Q: The target is the cytotoxic translational repressor of a bacterial toxin-antitoxin stability system, with this sequence: MNYEIVLKKKVLKNLRKLPLWVQKKVALLLKDLKEKGPEQPKWQNYSKLSQTKYHCHLGTSWVACWHHQQNRLTIEVYYVGSREKAPY

The binder is a 123-residue nanobody that starts as: EVQLLESGGGEVQPGGSLRLSCAASGFTYSTIASSWYRQAPGKQREWVSTINGDGSTHYAESVKGRFTISRDNAKNTLYLQMSSLRAEDTAVYYCARVVYRRRGSYYLVKMVWGQGTLVTVKP

Computed backbone of the complex, before any changes:
């Protein structure tokens, strides 16, 4: 199953500012989201935040959050950044 | 649609050199970063090198000083110059790009992979 991954301009700009090793993990997460969908139980500290919102950790201090509505083929990554500033 | 095609793999003796190329086609996206990865038999795919949009380059410790990543923007082509090759460099080499384009109020982001080119360093 192939999903489309989207993000807003602010998230894209923030992604480019992350440490390289975090950016590498984001790239692998985007691949997994595209291929396997929104549920990512093999990723560190993966959990559902709500019926449509999900997160995982990218190491100790960094997280990614994404949104997916049931029966849609689009996943929005709406946050990648420090755990301290995560919107949950 | 963005497609990536690697070439330049082959057999080489230890200490030898190869230059890998990765041509991109179907390009309606902007590139955030271009990378090389490799996968040896029975092992996980591992990162080798990245060149960012600003031209900065980064290398895995195991290849630093021996491999050089570069690009030719006019040809939309990514290169990996490999020298001082060792048996442990034997792998299928993949190029990858993180690309984006505007889609309304969002950006569509993709990581695009090539199909790979085999490099064999004979013992």
């Amino acid at each position: 199953m192939n999903y489309e991954i989207v993000l807003k301009k602010k998230v894209l700009k923030n992604l480019r500012k992350l440490p390289l090793w975090v950016q590498k993990k984001v790239a692998l997460l985007l691949k997994d989201l595209k291929e396997k969908g929104p549920e990512q139980p093999k990723w560190q500290n993966y959990s559902k935040l709500s019926q449509t919102k999900y997160h995982c950790h990218l190491g100790t201090s960094w997280v990614a959050c994404w949104h997916h509505q049931q029966n849609r083929l689009t996943i929005e990554v709406y946050y990648v950044g420090s755990r301290e500033k995560a919107p949950y | 649609e963005v497609q990536l095609l690697e070439s330049g793999g082959g057999e080489v003796q230890p200490g030898g050199s190869l230059r890998l190329s990765c041509a991109a086609s179907g390009f309606t996206y902007s590139t955030i970063a271009s990378s090389w990865y490799r996968q040896a038999p029975g092992k996980q795919r591992e990162w080798v090198s990245t060149i960012n949009g600003d031209g900065s380059t980064h290398y895995a410790e195991s290849v630093k000083g021996r491999f050089t990543i570069s690009r030719d923007n006019a040809k939309n082509t990514l290169y990996l110059q490999m020298s001082s090759l060792r048996a442990e460099d034997t792998a299928v080499y993949y190029c990858a790009r993180v690309v984006y384009r505007r889609r309304g109020s969002y950006y569509l982001v993709k990581m695009v992979w090539g199909q790979g080119t085999l490099v064999t360093v004979k013992p």

Where do they meet?

A: The site spans the target's strand residues Glu4 to Leu7 and Glu76, loop residue Lys8, and a helical surface between Lys9 and Lys31. The nanobody's CDR3 loop pairs with the first strand, backbone to backbone, while CDR1, CDR2 and the framework meet the helices. All structures and binding outcomes here are computed rather than measured. Each variant carries substitutions in the best nanobody so far, called the template.

Q: Could Tyr100Met, Arg103Lys and Leu108Ile boost affinity for the target?

A: No, they are predicted to reduce it. In the template, Tyr100 rests against target Leu12, while Arg103 forms a salt bridge with target Glu4, which Leu108 also touches. The variant cannot be placed reliably on the target, so the cause stays open.

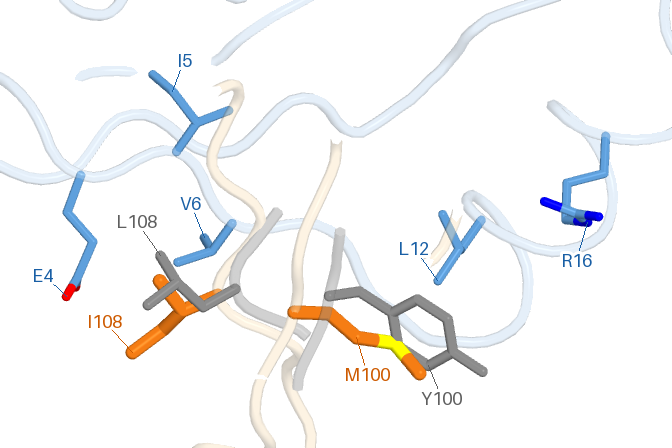
Leu108Ile and Tyr100Met, with old side chains in gray, new ones in orange, and target Glu4, Ile5, Val6, Leu12 and Arg16 in blue. Here and below, any dashes link polar atoms that lie close in one sampled model; some don't hold up in repeat predictions, and the text doesn't count them.

Q: Do His58Asp, Tyr106Gly and Val109Pro confer improved recognition of the target?

A: No, predicted recognition worsens. His58 touches target Leu20, Tyr106 covers target Val6, Leu7, Lys8 and Glu76, and Val109 shares a backbone hydrogen bond with target Ile5. The new arrangement is uncertain, but glycine removes a broad ring and proline lacks the backbone NH used in strand pairing, so either could hurt.

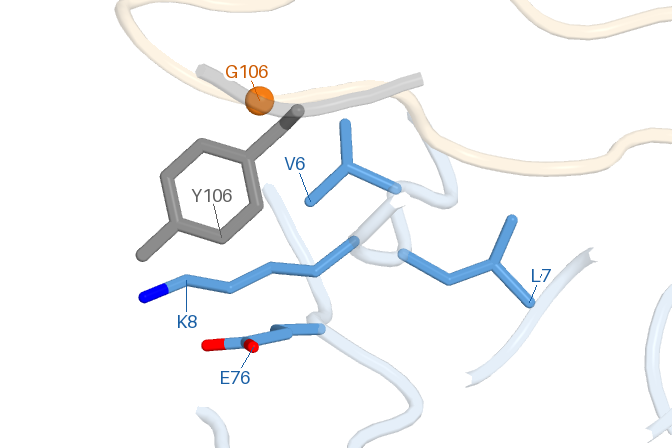
Tyr106Gly, laid onto the template's pose, beside target Val6, Leu7, Lys8 and Glu76.

Q: What happens to binding with Arg103Thr, Tyr107Phe and Leu108Val?

A: It is expected to weaken. Threonine cannot keep Arg103's salt bridge to target Glu4, and valine has less reach toward that residue. Tyr107, which pairs with target Leu7 and lies against target Lys9 and Leu12, loses its hydroxyl. No dependable structure emerges to say which matters.

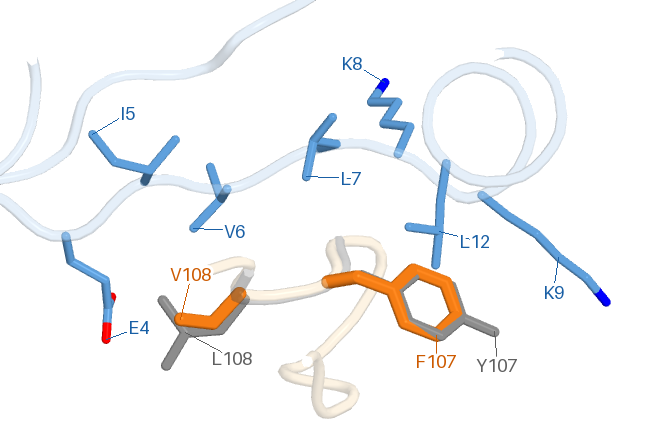
Tyr107Phe and Leu108Val, with target Glu4 through Lys9 and Leu12.

Q: Is the Leu108Arg variant a weaker or stronger partner?

A: Apparently neither, going by the prediction. Leu108 lies against target Glu4, where arginine could in principle pair with the acid. The variant's placement is too uncertain to show such a bridge, and leucine stays.

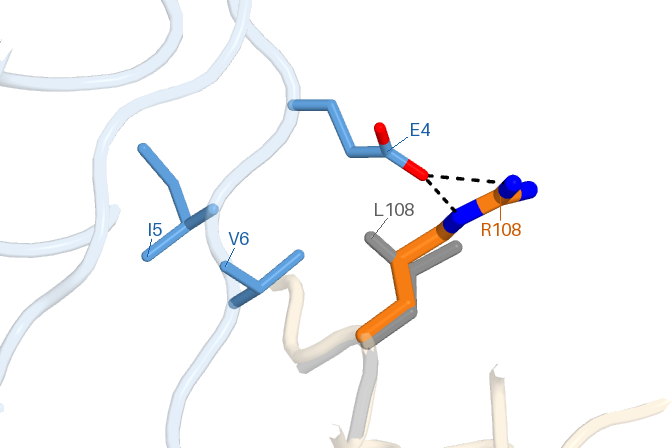
Leu108Arg beside target Glu4, Ile5 and Val6.

Q: With Tyr106Gln, is binding tightened or loosened?

A: Loosened, by the look of the model. Glutamine's contacts are unresolved, but a flexible amide probably cannot replace the flat surface that tyrosine spreads over target Val6, Leu7, Lys8 and Glu76.

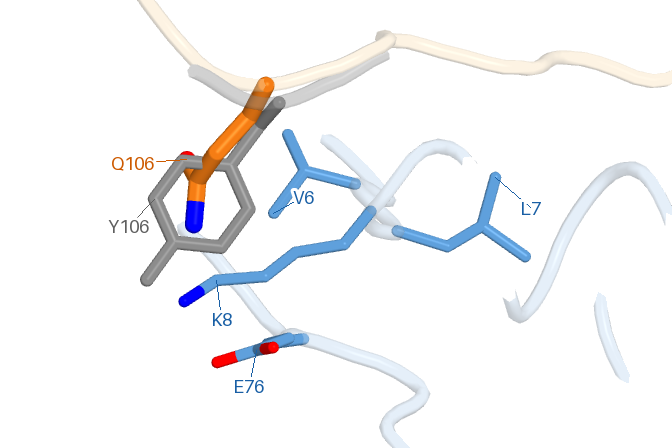
Tyr106Gln, laid onto the template's pose, with target Val6, Leu7, Lys8 and Glu76.

Q: Is the Met111Thr variant a poorer binder than the template?

A: No, it is predicted to be far better, and it becomes the template. Methionine at this CDR3 position only leans on target Ala27, whereas threonine also hydrogen-bonds to its backbone. Elsewhere, binder Tyr37 gains a hydrogen bond to the backbone of target Lys24, and binder Val98 reaches target Ala27. The short polar side chain may let the nanobody seat better, even though its Ile32 leaves target Leu12 and its Arg45 nears the like-charged target Lys31.

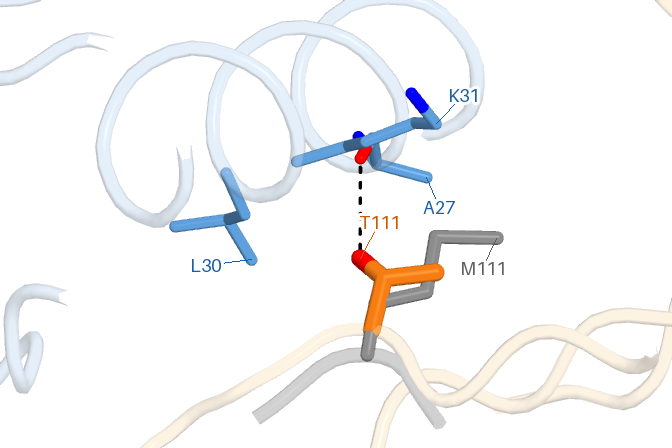
Met111Thr with target Ala27, Leu30 and Lys31.

Q: Could Ser105Tyr boost binding?

A: No, the prediction is for reduced binding. Serine at this CDR3 position only grazes target Lys8, and tyrosine does no more, so the contacts do not explain the loss.

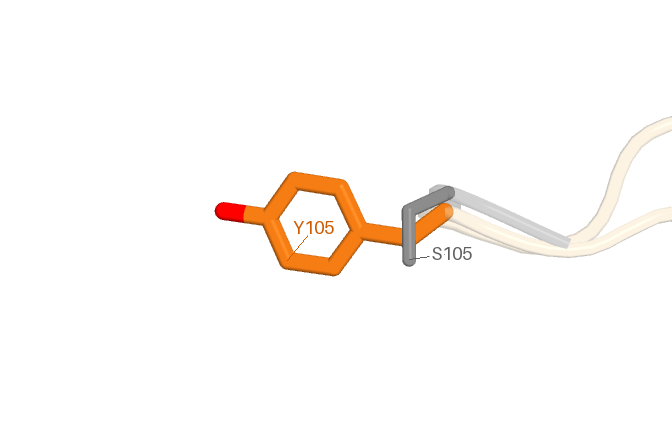
Ser105Tyr, with no target residue close enough to be drawn.

Q: Do Gly53Arg, His58Asp and Val98Leu improve recognition?

A: Yes, modelled recognition improves, and all three enter the template. In CDR3, Leu98 meets target Leu15 where valine met target Ala27. In CDR2, Asp58 keeps histidine's contact with target Leu20, and Arg53 puts a positive charge near target Arg16, where glycine had no lasting contact. Target Leu20 also gains binder Asn52 and loses binder Trp47. The leucine pairing is a plausible source of the gain, but no variant isolates it.

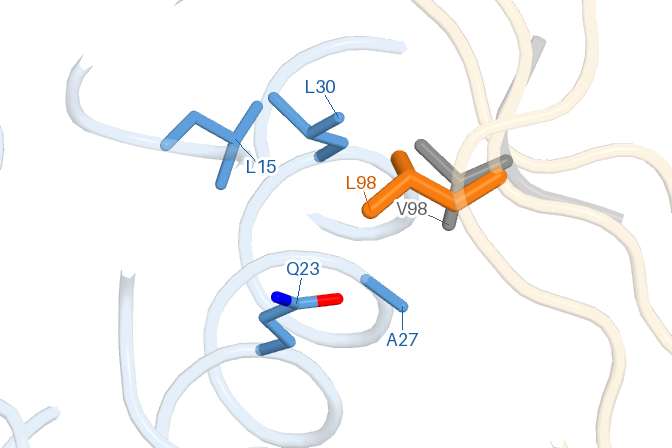
Val98Leu among target Leu15, Gln23, Ala27 and Leu30.

Q: What happens if we go with Asn52Met, Leu108Met and Val109Trp?

A: Predicted binding gets far weaker. Asn52 touches target Leu20, Leu108 touches target Glu4, and Val109 now nestles among target Ile5, Leu7 and Leu30. Tryptophan may be too large for that space, though the variant has no trustworthy pose and the methionines could contribute.

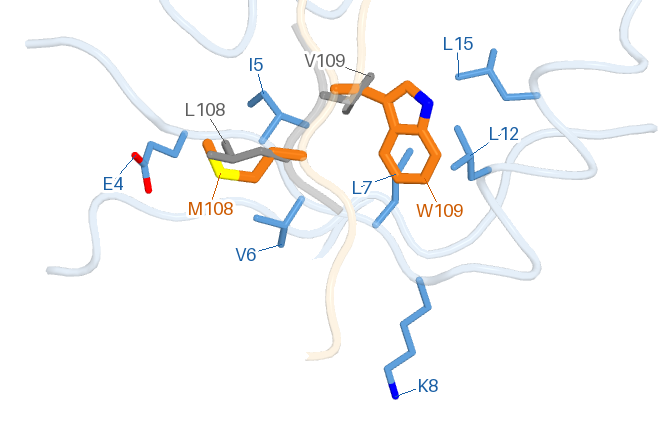
Val109Trp and Leu108Met, laid onto the template's pose, with target Glu4 through Lys8, Leu12 and Leu15.

Q: Do Ile32Pro, Thr50Ser and Tyr107Phe make a weaker or stronger partner?

A: Much weaker, it appears from the model. Ile32 in CDR1 now lies against target Leu15 and Arg16, and proline holds neither. Ser50 still meets target Leu20, and Phe107 keeps tyrosine's backbone bond and packing. That points to the proline, which may also distort CDR1, without proving it responsible.

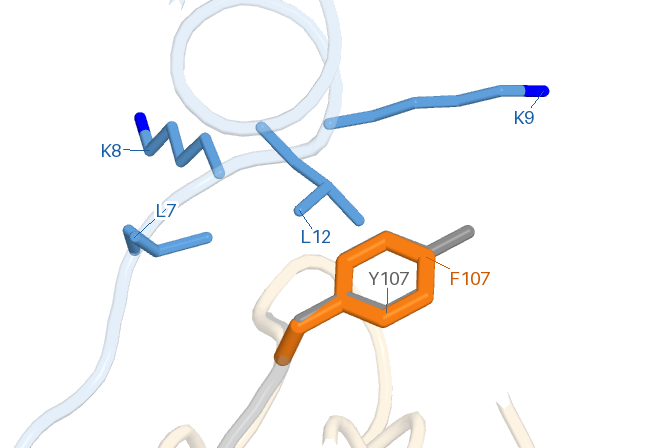
Tyr107Phe with target Leu7, Lys8, Lys9 and Leu12.

Q: Does Val109Asp tighten or loosen binding?

A: It is computed to loosen it greatly. Valine sits in the hydrophobic patch of target Ile5, Leu7 and Leu30. No reliable structure shows where aspartate goes, but burying a charge there would probably strip away its water without offering it a partner.

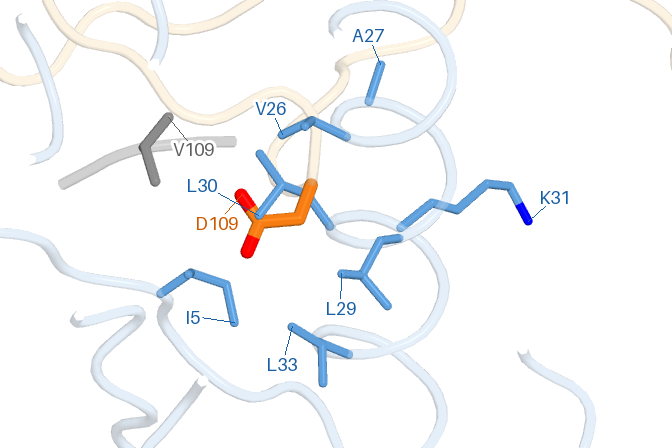
Val109Asp, laid onto the template's pose, with target residues including Ile5, Ala27 and Leu30.

Q: Is the variant with Ser56Leu, Ser105Gly and Leu108Phe a poorer binder than the template?

A: No, it is predicted to be equivalent, and the template stands. Leu56 settles against target Leu20, which serine only brushes, Gly105 still skims target Lys8, and Phe108 touches target Val6 as well as Glu4. Binder Tyr107 gains target Lys8, but binder Arg103 loses its salt bridge and binder Tyr106 leaves target Leu7. The gains and losses may cancel.

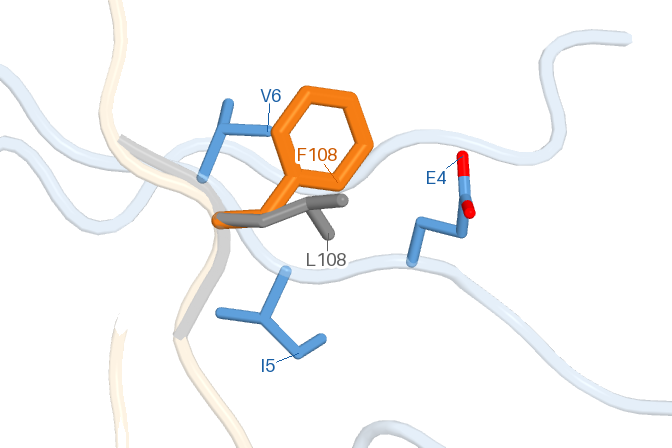
Leu108Phe beside target Glu4, Ile5 and Val6.

Q: Could Ile32Pro, Ser105Gly and Tyr106Trp boost affinity?

A: No, expected affinity falls sharply. The substitutions put at risk Ile32's hold on target Leu15 and Arg16 and Tyr106's fit over the target strand, though the new contacts cannot be assigned. Both variants carrying Pro32 fare badly, which makes it a suspect, but Trp106 or Gly105 may share the blame.

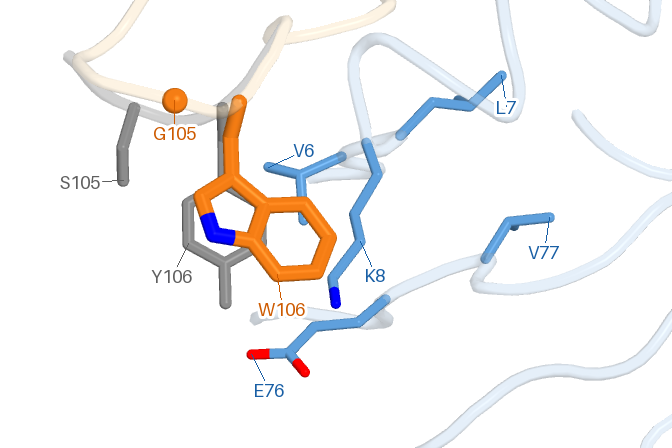
Tyr106Trp and Ser105Gly with target Val6, Leu7, Lys8, Glu76 and Val77.

Q: Does Ile32Trp confer improved recognition?

A: No, predicted recognition worsens greatly. Tryptophan keeps target Leu15 and Arg16, adds target Leu12 and hydrogen-bonds to target Gln23, so the contacts alone do not account for it. Accommodating the large ring may cost more than the extra contacts return.

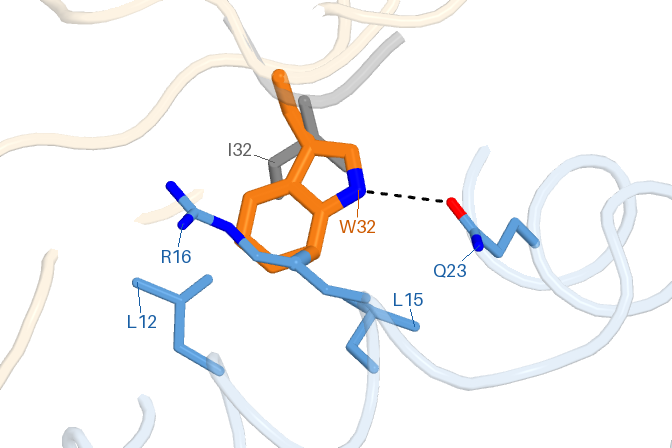
Ile32Trp among target Leu12, Leu15, Arg16 and Gln23.

Q: What happens to binding with Ala33Ser, Arg53Ser and Val99Ile?

A: Nothing really; the prediction is roughly unchanged, and none is kept. Ser33 turns a glancing contact with target Gln23 into a hydrogen bond, Ser53 removes the like charge near target Arg16, and position 99 makes no lasting contact either way. Why these apparently helpful changes bring no gain is unclear.

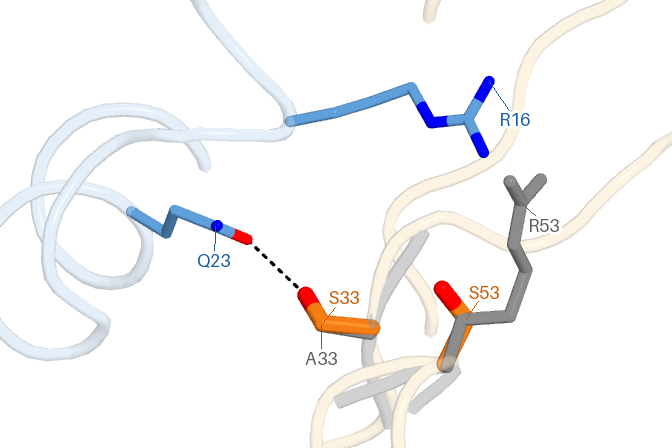
Ala33Ser and Arg53Ser with target Arg16 and Gln23.

Q: Is the Arg53Glu variant a weaker or stronger partner?

A: Stronger, according to the model, and it becomes the template. Arginine faces target Arg16 with the same charge, whereas glutamate forms a salt bridge with it. Since the variant containing neutral Ser53 stays level, the benefit probably comes from adding attraction more than from removing repulsion.

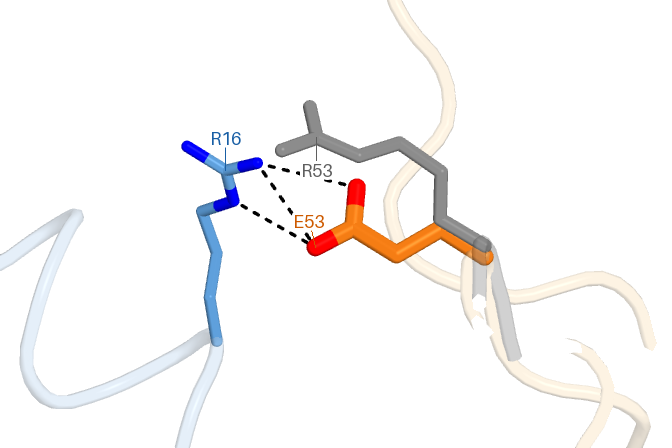
Arg53Glu beside target Arg16.

Q: With Arg103Lys, is binding tightened or loosened?

A: Seemingly neither, as modelled, so arginine stays. Lysine keeps the salt bridge to target Glu4, suggesting that either positive side chain serves. It also hints that the earlier loss with Tyr100Met, Arg103Lys and Leu108Ile owes more to the other two, although the template differs.

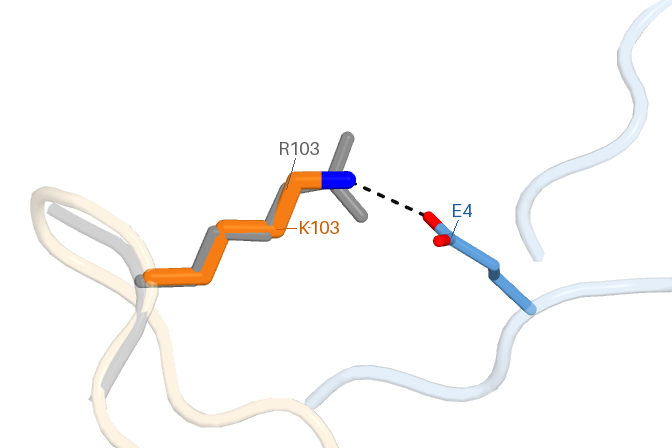
Arg103Lys beside target Glu4.

Q: Is the Val109Ile variant a poorer binder than the template?

A: No, it is computed to be equivalent, and valine stays. Isoleucine preserves the backbone bond to target Ile5 and the packing with target Ile5, Leu7 and Leu30. Both side chains are hydrophobic and branch next to the backbone, which suits a strand and probably explains the tolerance.

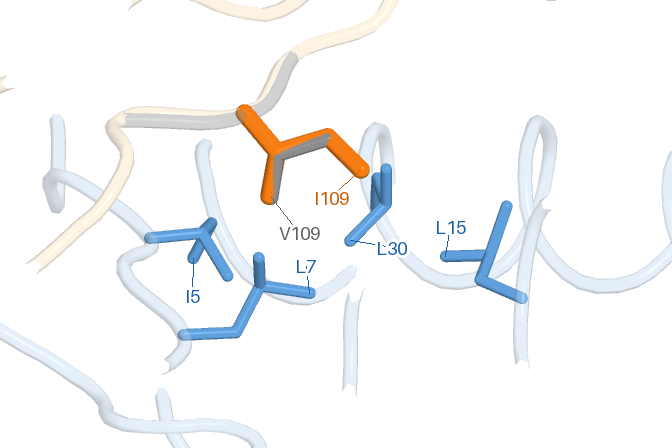
Val109Ile among target Ile5, Leu7, Leu15 and Leu30.

Q: Could Ile32Val, Ser105Asp and Thr111Trp boost binding?

A: No, they are predicted to reduce it greatly. Val32 keeps target Arg16 but loses target Leu15, Asp105 only grazes target Lys8, and Trp111 touches target Ala27 without threonine's hydrogen bond. Binder Tyr37 and Asn52 lose their hydrogen bonds to target Lys24 and Gln23, and binder Thr50 leaves target Leu20. Bulk at 111 may unseat the nanobody, consistent with threonine outdoing methionine, but its effect is not isolated here.

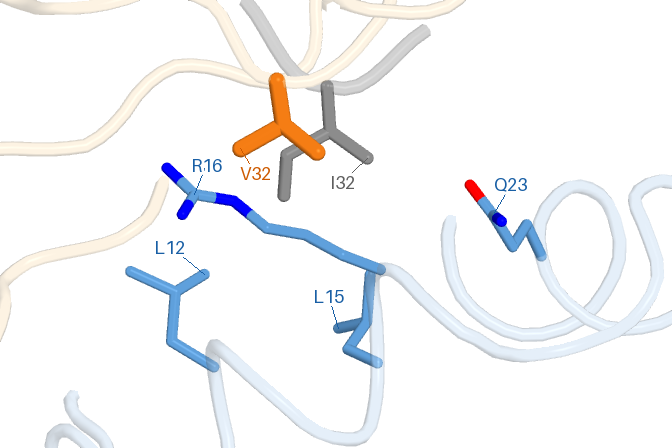
Ile32Val among target Leu12, Leu15, Arg16 and Gln23.

Q: Which design ranks best overall?

A: The one carrying Gly53Glu, His58Asp, Val98Leu and Met111Thr relative to the start. It is predicted to bind far better than the starting nanobody, with a confidently modelled interface. Its sequence is: EVQLLESGGGEVQPGGSLRLSCAASGFTYSTIASSWYRQAPGKQREWVSTINEDGSTDYAESVKGRFTISRDNAKNTLYLQMSSLRAEDTAVYYCARLVYRRRGSYYLVKTVWGQGTLVTVKP

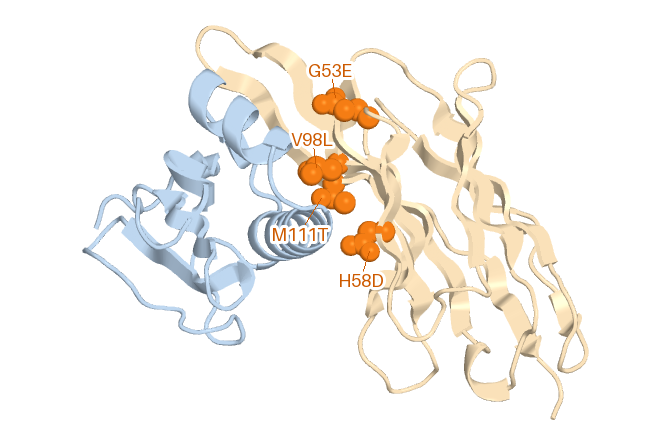
The whole final complex, with the target pale blue, the binder pale orange and the side chains that differ from the start as orange spheres.

Q: What does this target want from a binder?

A: Along the strand, the predictions favor a CDR3 whose Tyr107 and Val109 pair with the backbone of target Leu7 and Ile5. They favor valine or isoleucine at binder position 109, tyrosine at 106, and arginine or lysine at 103 facing target Glu4, although one variant stays level without that bridge.

On the helices, they favor a small hydrogen-bonding threonine at binder position 111 against target Ala27, glutamate at 53 opposite target Arg16, and isoleucine at 32 beside target Leu15. Binder Leu98 and Tyr100 cover target Leu15 and Leu12, CDR2 gathers around target Leu20, and framework Tyr37, Trp47 and Trp113 between them meet target Lys24, Leu28 and Lys31.

In the binder, the predictions argue against aspartate at 109, tryptophan at 32, glutamine at 106 and tyrosine at 105. Proline at 32 or 109 and tryptophan at 109 or 111 also look unfavorable, though they appear only alongside other substitutions.